# Designing a minibinder against MraZ

A phenylalanine on a β-strand marks this site on MraZ, a transcriptional regulator from Rhodobacterales. The target sequence may represent just one domain of the protein.

Target: MSIPAKFRSVLEQNDPDWEKGESVVMVAVFGDHLSDHVECYTVAAMTEIEDMIEDMPQGDAETEALIDCFLTQSMEFSIDDTGRIVLPARLRAKIGIEPGEAISFVGRGKTFEIWNPDTFSAARAAKRESWQEERGLDLKTFNPQAIFDKYRKPRTTASAEEEN

Starting 63-residue minibinder: SNPYDEIAIIVTPFTYKGKEYTFQHWIMYQEKYDKYDYEWEVYDENGEKIEDEDEAEEIASAL

A model of the two together, with the target as the first chain:
């Protein structure tokens, strides 16, 4: 599978040991907290998680759960300038994809996710239905730009009060 | 504040005239026009973008 250049750049910018011309490291997390997708972390993001876990009470149930989800159920990939990696069968089964099928890469800031495109579309549709039930949003009129415009200040340059 | 927040790129491998390519497409919101815009790119077997638009369109016609 091919990692888009936009996401490879995020990995490169957040790997302190990466130099131009070298392969970049991606850490794929596939813990049980994820039902049908994989989360991909930069070296810096994973180091931050490891540091937070190290500061937690050892032997505590929450600490052990985080270790299992993020450290035990994770895998490093080395990505060269072709952008290609091979997902092991276990990760392909988790995502529900076969070799040669289309893949959705979804940005989450300094991380990104790997999904089956159909599964991602269904998950996104279900999230919008939950918004309708909780907030009364109408799917026919849902437009992110219209929502942003509600909170956008007017673009007028007039700042002086009227004189009497 | 996240440069890649809400970007979903669909990556589709395919073959044209015996060579492997990758089709990448996504939908971008164009604030200036209050519209969603469809964008796509074709990459060769080495992960290099096909820069010639006519060549890229010919190769993508295999999809």
């Amino acid at each position: 599978m091919s990692i888009p250049a936009k996401f490879r750049s995020v990995l490169e910018q957040n790997d302190p040991d990466w130099e131009k011309g070298e392969s970049v490291v991606m850490v794929a997390v596939f813990g049980d907290h994820l039902s049908d997708h994989v989360e991909c972390y930069t070296v810096a993001a994973m180091t931050e998680i490891e540091d937070m876990i190290e500061d937690m009470p050892q032997g505590d149930a929450e600490t052990e759960a985080l270790i299992d989800c993020f450290l035990t159920q994770s895998m490093e990939f080395s990505i060269d300038d072709t952008g290609r990696i091979v997902l092991p069968a276990r990760l392909r089964a988790k995502i529900g994809i076969e070799p040669g099928e289309a893949i959705s890469f979804v940005g989450r800031g300094k991380t990104f996710e790997i999904w089956n495109p159909d599964t991602f579309s269904a998950a996104r549709a279900a999230k919008r239905e939950s918004w309708q039930e909780e907030r009364g949003l109408d799917l026919k009129t849902f437009n992110p730009q219209a929502i942003f415009d509600k909170y956008r200040k007017p673009r007028t340059t007039a700042s002086a009060e009227e004189e009497n | 504040s996240n440069p890649y927040d809400e970007i979903a790129i669909i990556v589709t491998p395919f073959t044209y005239k015996g060579k492997e390519y990758t089709f990448q497409h996504w939908i971008m919101y164009q604030e200036k026009y209050d519209k969603y815009d469809y964008e796509w790119e074709v990459y060769d077997e080495n992960g290099e973008k096909i820069e010639d638009e006519d060549e890229a369109e010919e190769i993508a016609s295999a999809l």

All structures and binding changes here come from a computer model judging predicted interfaces, and none is measured.

The binder's first strand pairs with the target's strand, with backbone hydrogen bonds from binder Ile7, Ile9 and Val11 to target Gly107, Phe105 and Ile103, respectively. Binder Glu6 forms a salt bridge with target Arg108. Each mutant is made from, and compared with, the running best, initially the starting design. Substitutions are always in the binder.

## 1. Isoleucine in place of Asp34

Asp34, on the third strand, has no steady target contact. With isoleucine there, the mutant ranks about the same and is set aside. Ile34 makes no steady contact either, though the pose shifts and binder Gln24 loses its packing against target Pro4.

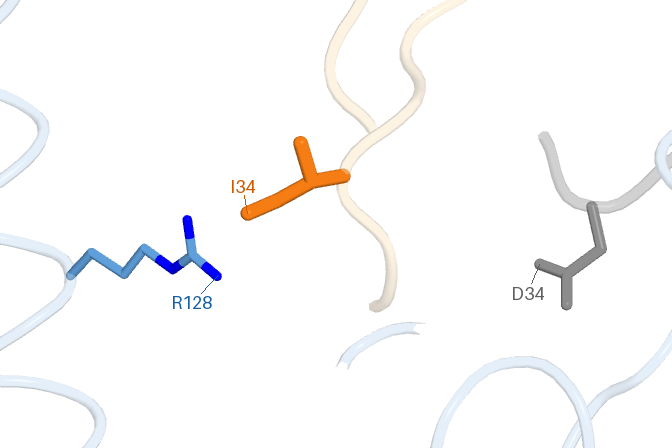
Isoleucine in place of Asp34 with target Arg128; close-ups show the old side chain in gray, the new in orange and target residues in blue. Dashes in these pictures mark polar contacts in a single prediction; a bond that most other predictions lack is treated as absent in the text.

## 2. Methionine in place of Tyr4

Tyr4 lies in a loop, without a steady hold on MraZ. Methionine performs comparably in silico, so tyrosine stays. The pose moves, but Met4 also finds no lasting partner, suggesting that the ring contributes little here.

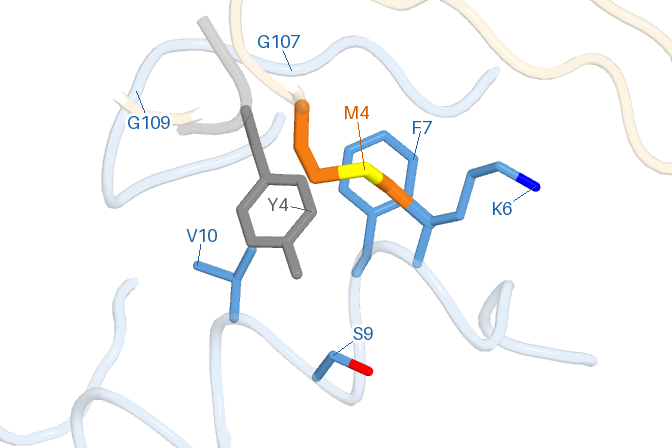
Methionine in place of Tyr4, with target Lys6, Phe7, Gly107 and Gly109.

## 3. Arginine in place of Ile9, alanine in place of Tyr29 and Asp44

Ile9 packs against target Pro4 and Phe7, second-strand Tyr29 has no steady contact, and loop residue Asp44 grazes target Arg84. Together the substitutions leave predicted affinity essentially unchanged and are not kept.

Arg9 retains Pro4 and the backbone bond to Phe105 but loses Phe7, and neither alanine engages the target. In the shifted pose, binder Glu6 trades target Arg108 for Lys6, while binder Ile7 loses its bond to Gly107 and packs on target Arg124. These gains and losses may cancel.

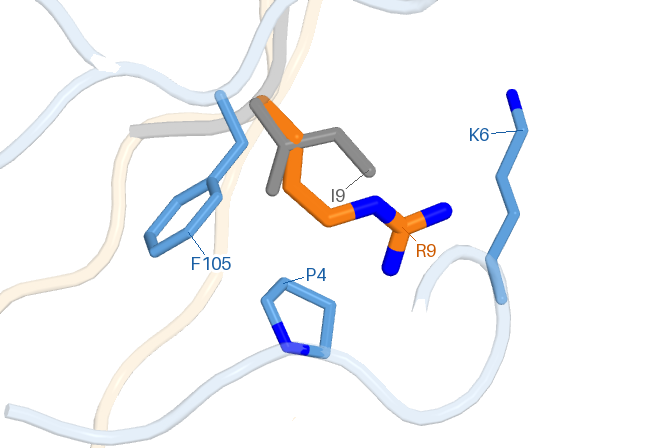
Arginine in place of Ile9, with target Pro4, Lys6 and Phe105.

## 4. Leucine in place of Asp34

This mutant changes the same aspartate, which lacks a steady target partner. It ranks worse and is dropped. The model cannot place it confidently, and the contacts do not explain why leucine fares differently from isoleucine.

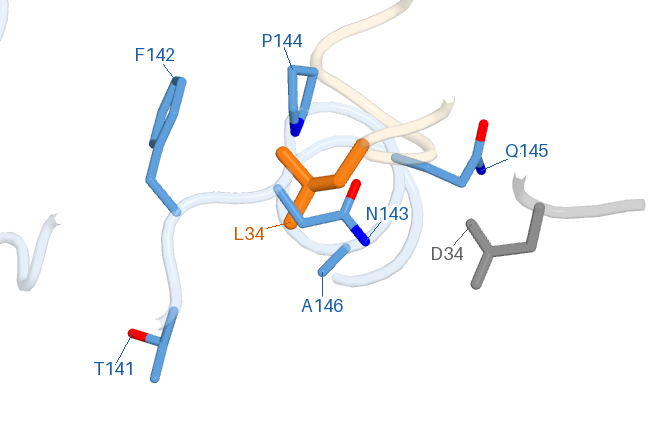
Leucine in place of Asp34, with target Thr141 through Ala146.

## 5. Phenylalanine in place of Thr22

Thr22, on the second strand, brushes target Ser2 and Arg84. Phenylalanine brings no clear change in rank and is not adopted. The larger ring packs against both residues in a shifted pose, so added contact alone need not improve a design.

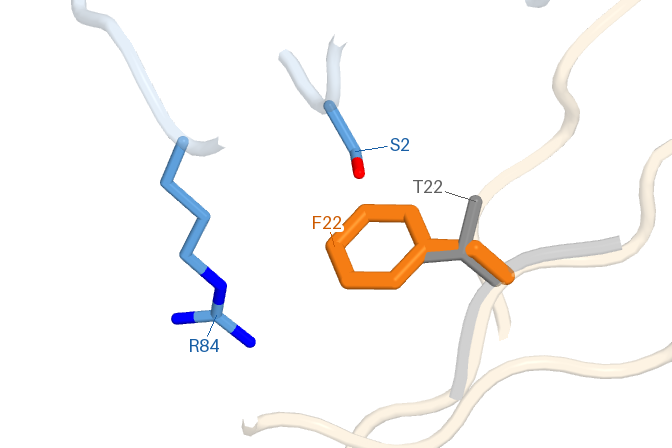
Phenylalanine in place of Thr22, with target Ser2 and Arg84.

## 6. Tryptophan in place of Val11

Val11 packs against target Pro4 and Phe105 while its backbone bonds to Ile103. The tryptophan mutant underperforms by a wide margin in silico, and valine stays. No reliable pose emerges. The bulky indole probably cannot fit while the strands remain paired.

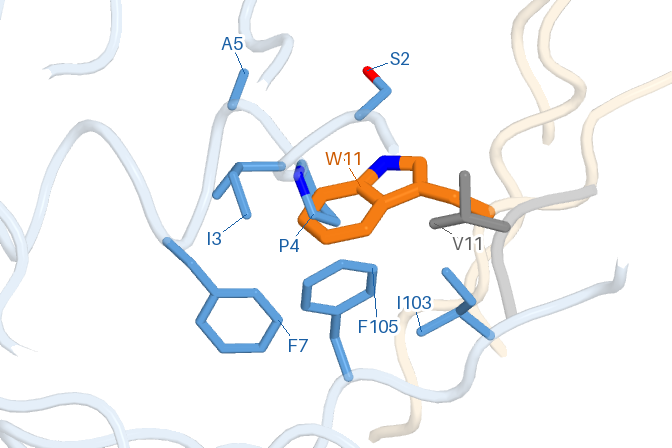
Tryptophan in place of Val11, with target Pro4, Phe7, Ile103 and Phe105.

## 7. Valine in place of Ile9, leucine in place of Val11 and Val42

Ile9 and Val11 share target Pro4 and also pack on Phe7 and Phe105, respectively. Third-strand Val42 has no steady contact. The combination is expected to reduce affinity and is discarded. Its placement is uncertain. Reshaping adjacent hydrophobic side chains may spoil their fit, but no single substitution can be blamed.

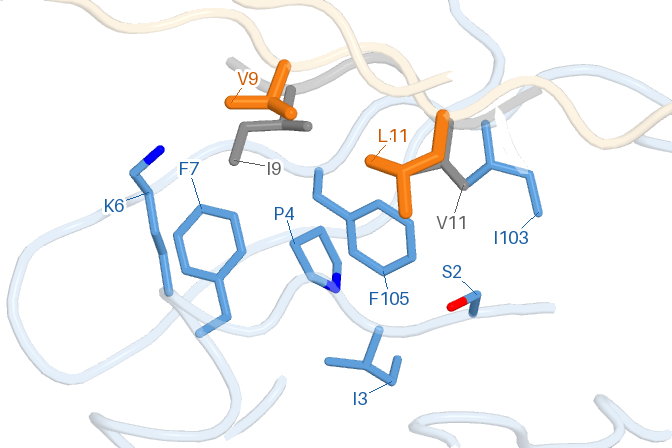
Valine in place of Ile9 and leucine in place of Val11, with target Pro4, Phe7 and Phe105.

## 8. Lysine in place of Val11

Here lysine replaces the valine resting on target Pro4 and Phe105. The mutant ranks far worse and is rejected. It has no dependable pose, plausibly because a long, charged side chain suits a snug nonpolar spot poorly.

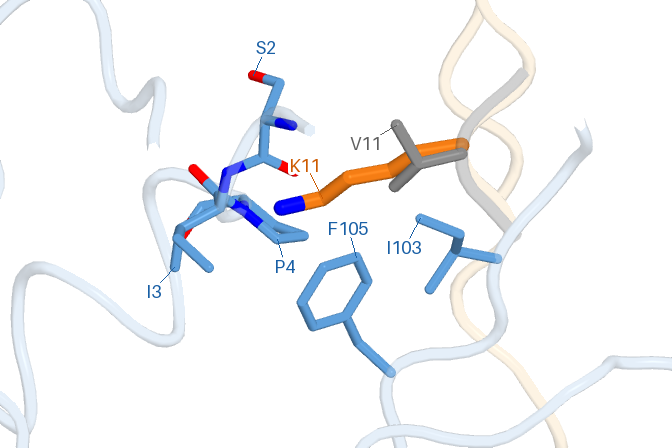
Lysine in place of Val11, with target Pro4, Ile103 and Phe105.

## 9. Histidine in place of Ile7, glutamine in place of Thr12, valine in place of Trp26

On the first strand, Ile7 bonds to the backbone of target Gly107 and Thr12 packs on Ala102. Second-strand Trp26 only skims target Lys6. The mutant is on a par with the running best, which stands.

The pose shifts. His7 keeps the backbone bond and both packs against and hydrogen-bonds to Lys6. Gln12 keeps Ala102 and bonds to the backbone of target Gly100, while Val26 has no steady contact. The new polar bonds may merely replace bonds to water.

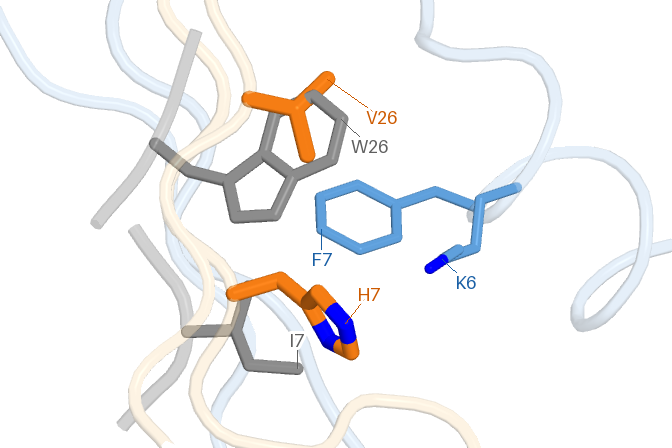
Histidine in place of Ile7 and valine in place of Trp26, with target Lys6 and Phe7.

## 10. Methionine in place of Val11

Methionine offers a flexible, nonpolar alternative to the valine on target Pro4 and Phe105. It underperforms in silico and is not retained. The complex is not confidently modelled, suggesting that hydrophobicity is insufficient when the side chain is longer.

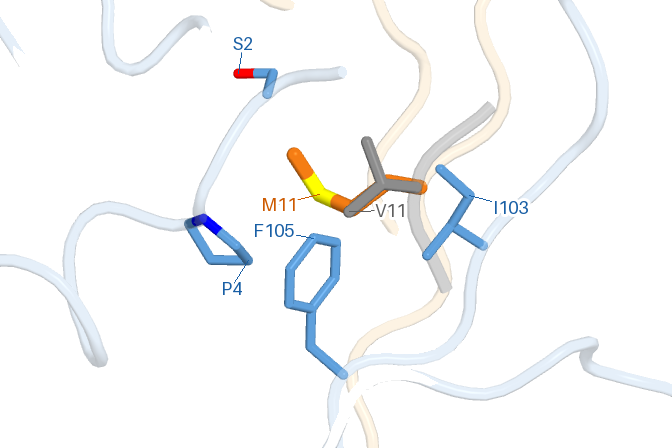
Methionine in place of Val11, with target Ser2, Pro4, Ile103 and Phe105.

## 11. Isoleucine in place of Val11

Isoleucine keeps valine's β-branch and adds one carbon at the contact with target Pro4 and Phe105. This is expected to reduce affinity, so valine remains. Again the pose is unresolved. Every replacement tried here is larger than valine, making limited room the likeliest shared explanation.

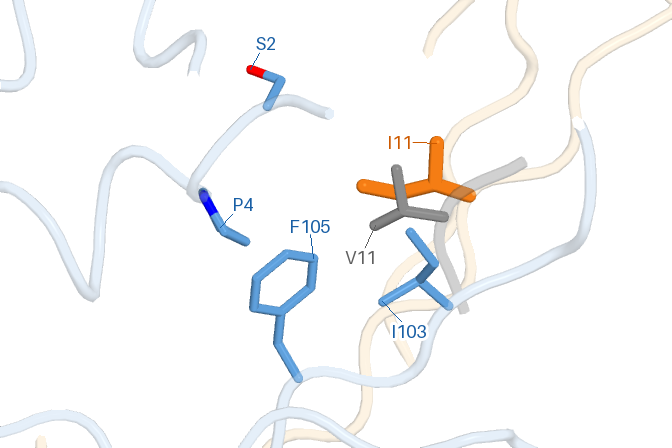
Isoleucine in place of Val11, with target Ser2, Pro4, Ile103 and Phe105.

## 12. Aspartate in place of Gly47

Gly47 sits in a loop, in glancing contact with target Thr82. The aspartate mutant outperforms the running best in silico and replaces it. Asp47 forms a salt bridge with target Arg8 and packs on Thr82, while binder Tyr4 gains packing against target Gly109. The gain likely comes from offering the arginine a negative charge where glycine has no side chain.

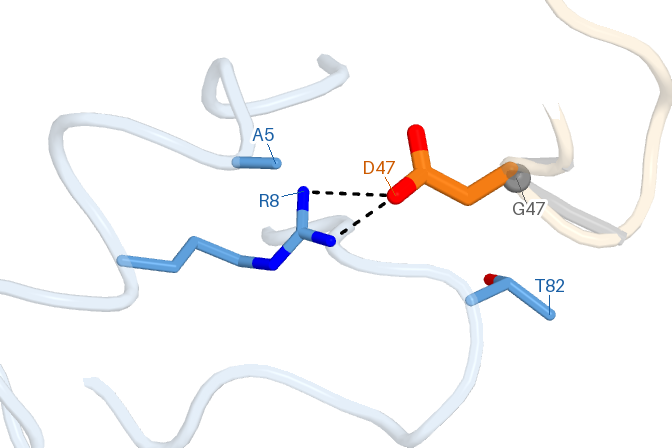
Aspartate in place of Gly47, with target Ala5, Arg8 and Thr82.

## 13. Isoleucine in place of Trp26

In the running best, now carrying Asp47, Trp26 has no steady target contact. Isoleucine ranks better and is carried forward. Ile26 has no steady contact either, but the pose shifts: binder Glu6 gains packing on target Val106 and a salt bridge with Arg124, while Tyr4 leaves Gly109. The benefit appears indirect, perhaps because a smaller, strand-favoring residue lets the sheet settle differently.

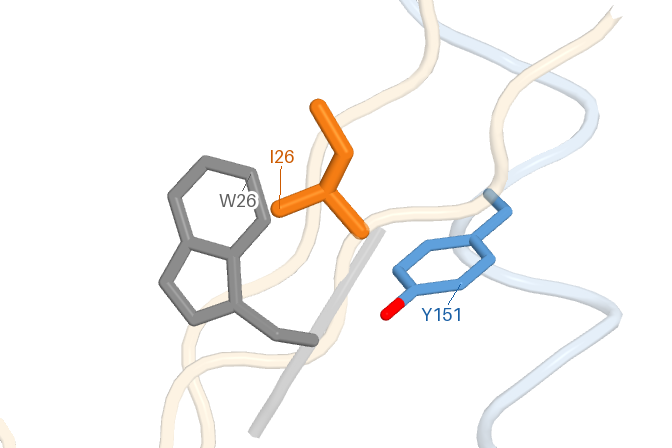
Isoleucine in place of Trp26, with target Tyr151.

## 14. Arginine in place of Lys35

Lys35, on the third strand, has no lasting contact with MraZ. Predicted affinity holds level with arginine, and lysine stays. Although the pose shifts, Arg35 keeps the same charge and likewise finds no steady partner.

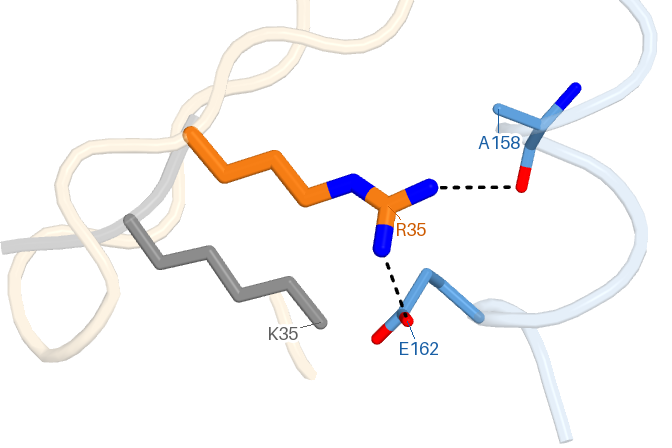
Arginine in place of Lys35, with target Ala158 and Glu162.

## 15. Glutamine in place of Glu57

Glu57 belongs to the binder's helix and does not steadily engage the target. The glutamine mutant ranks much the same and is passed over. In a shifted pose, Gln57 grazes target Phe148 and Arg152, probably too lightly to matter.

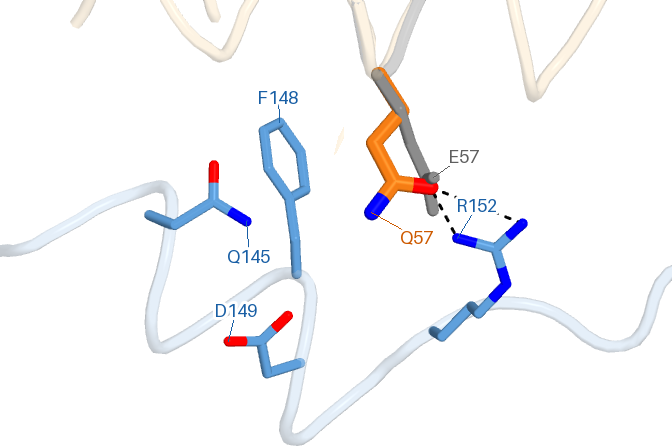
Glutamine in place of Glu57, with target Gln145, Phe148, Asp149 and Arg152.

## 16. Lysine in place of Pro3, threonine in place of Ala8, asparagine in place of Glu48

Loop residues Pro3 and Glu48 have no steady contacts, while first-strand Ala8 lightly touches target Phe105 and Val106. The combination is expected to enhance affinity and becomes the running best.

Thr8 keeps those light contacts and also brushes target Phe120. Lys3 and Asn48 have no steady partners. Threonine's preference for strands may help, but the contacts explain little, and credit belongs to the set.

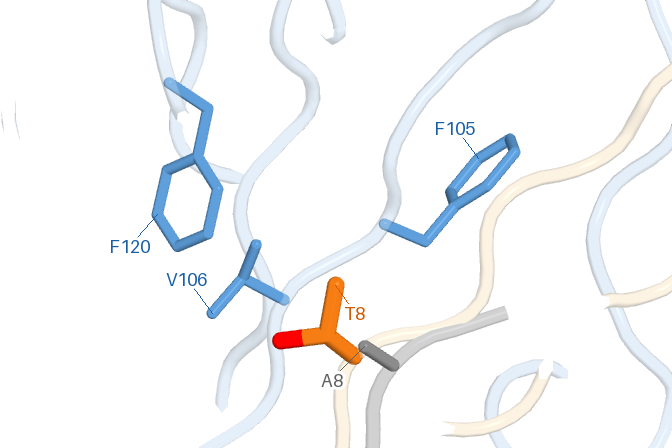
Threonine in place of Ala8, with target Phe105, Val106 and Phe120.

## 17. Valine in place of Ile7

Ile7 now packs on target Lys6 as well as bonding to Gly107. Valine performs about equally in silico, so isoleucine stays. As the pose shifts, Val7 keeps the backbone bond and packs on target Phe7, while binder Ile9 picks up Lys6. The packing seems simply to be redistributed.

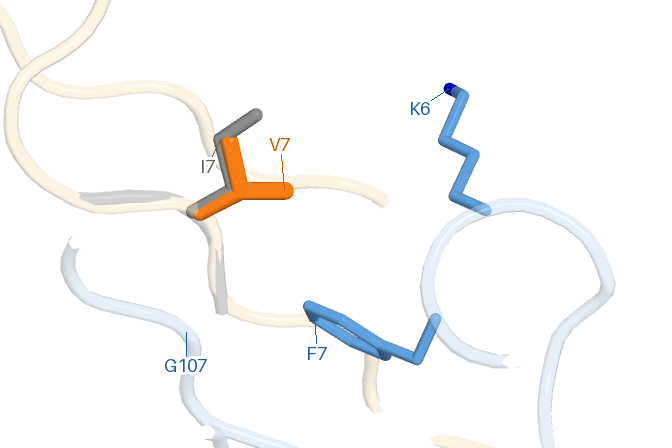
Valine in place of Ile7, with target Lys6, Phe7 and Gly107.

## What MraZ wants from a binder

The overall best is mutant 16, carrying Lys3, Thr8, Ile26, Asp47 and Asn48. It ranks far better than the start, and its interface is predicted with confidence.

Final design: SNKYDEITIIVTPFTYKGKEYTFQHIIMYQEKYDKYDYEWEVYDENDNKIEDEDEAEEIASAL

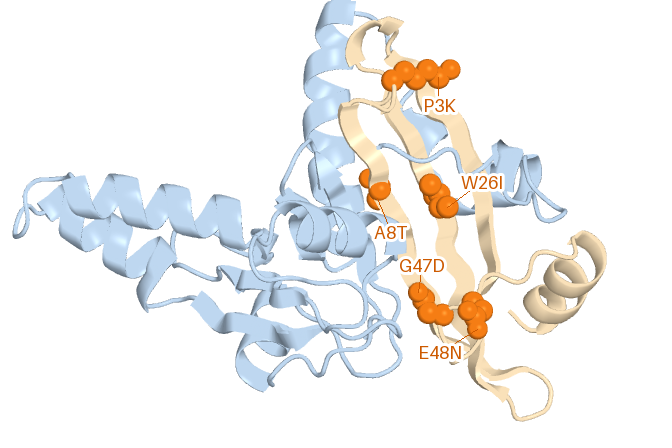
The whole final complex, with the target pale blue, the binder pale orange and side chains that differ from the start as orange spheres.

The predictions favor a binder strand paired with target Ile103, Phe105 and Gly107 through binder positions 11, 9 and 7. Position 11 prefers compact valine against target Pro4 and Phe105. Isoleucine at 9 covers target Pro4 and Phe7, while position 7 appears more tolerant. Binder Thr12 and Pro13 extend the packing to target Ala102 and Gly100.

Around this strand, the model favors acidic side chains facing the target's arginines: binder Glu6 with Arg108 and Arg124, Glu20 with Arg84, and Asp47 with Arg8. Binder Glu45 adds a backbone hydrogen bond to Arg84. Isoleucine is preferred over tryptophan at 26, and Lys3, Thr8 and Asn48 are supported only as a group.

The predictions argue against larger or charged side chains at 11 and against leucine at 34. They show no clear reward for extra bulk at 22 or for the tested changes at 4, 35 and 57.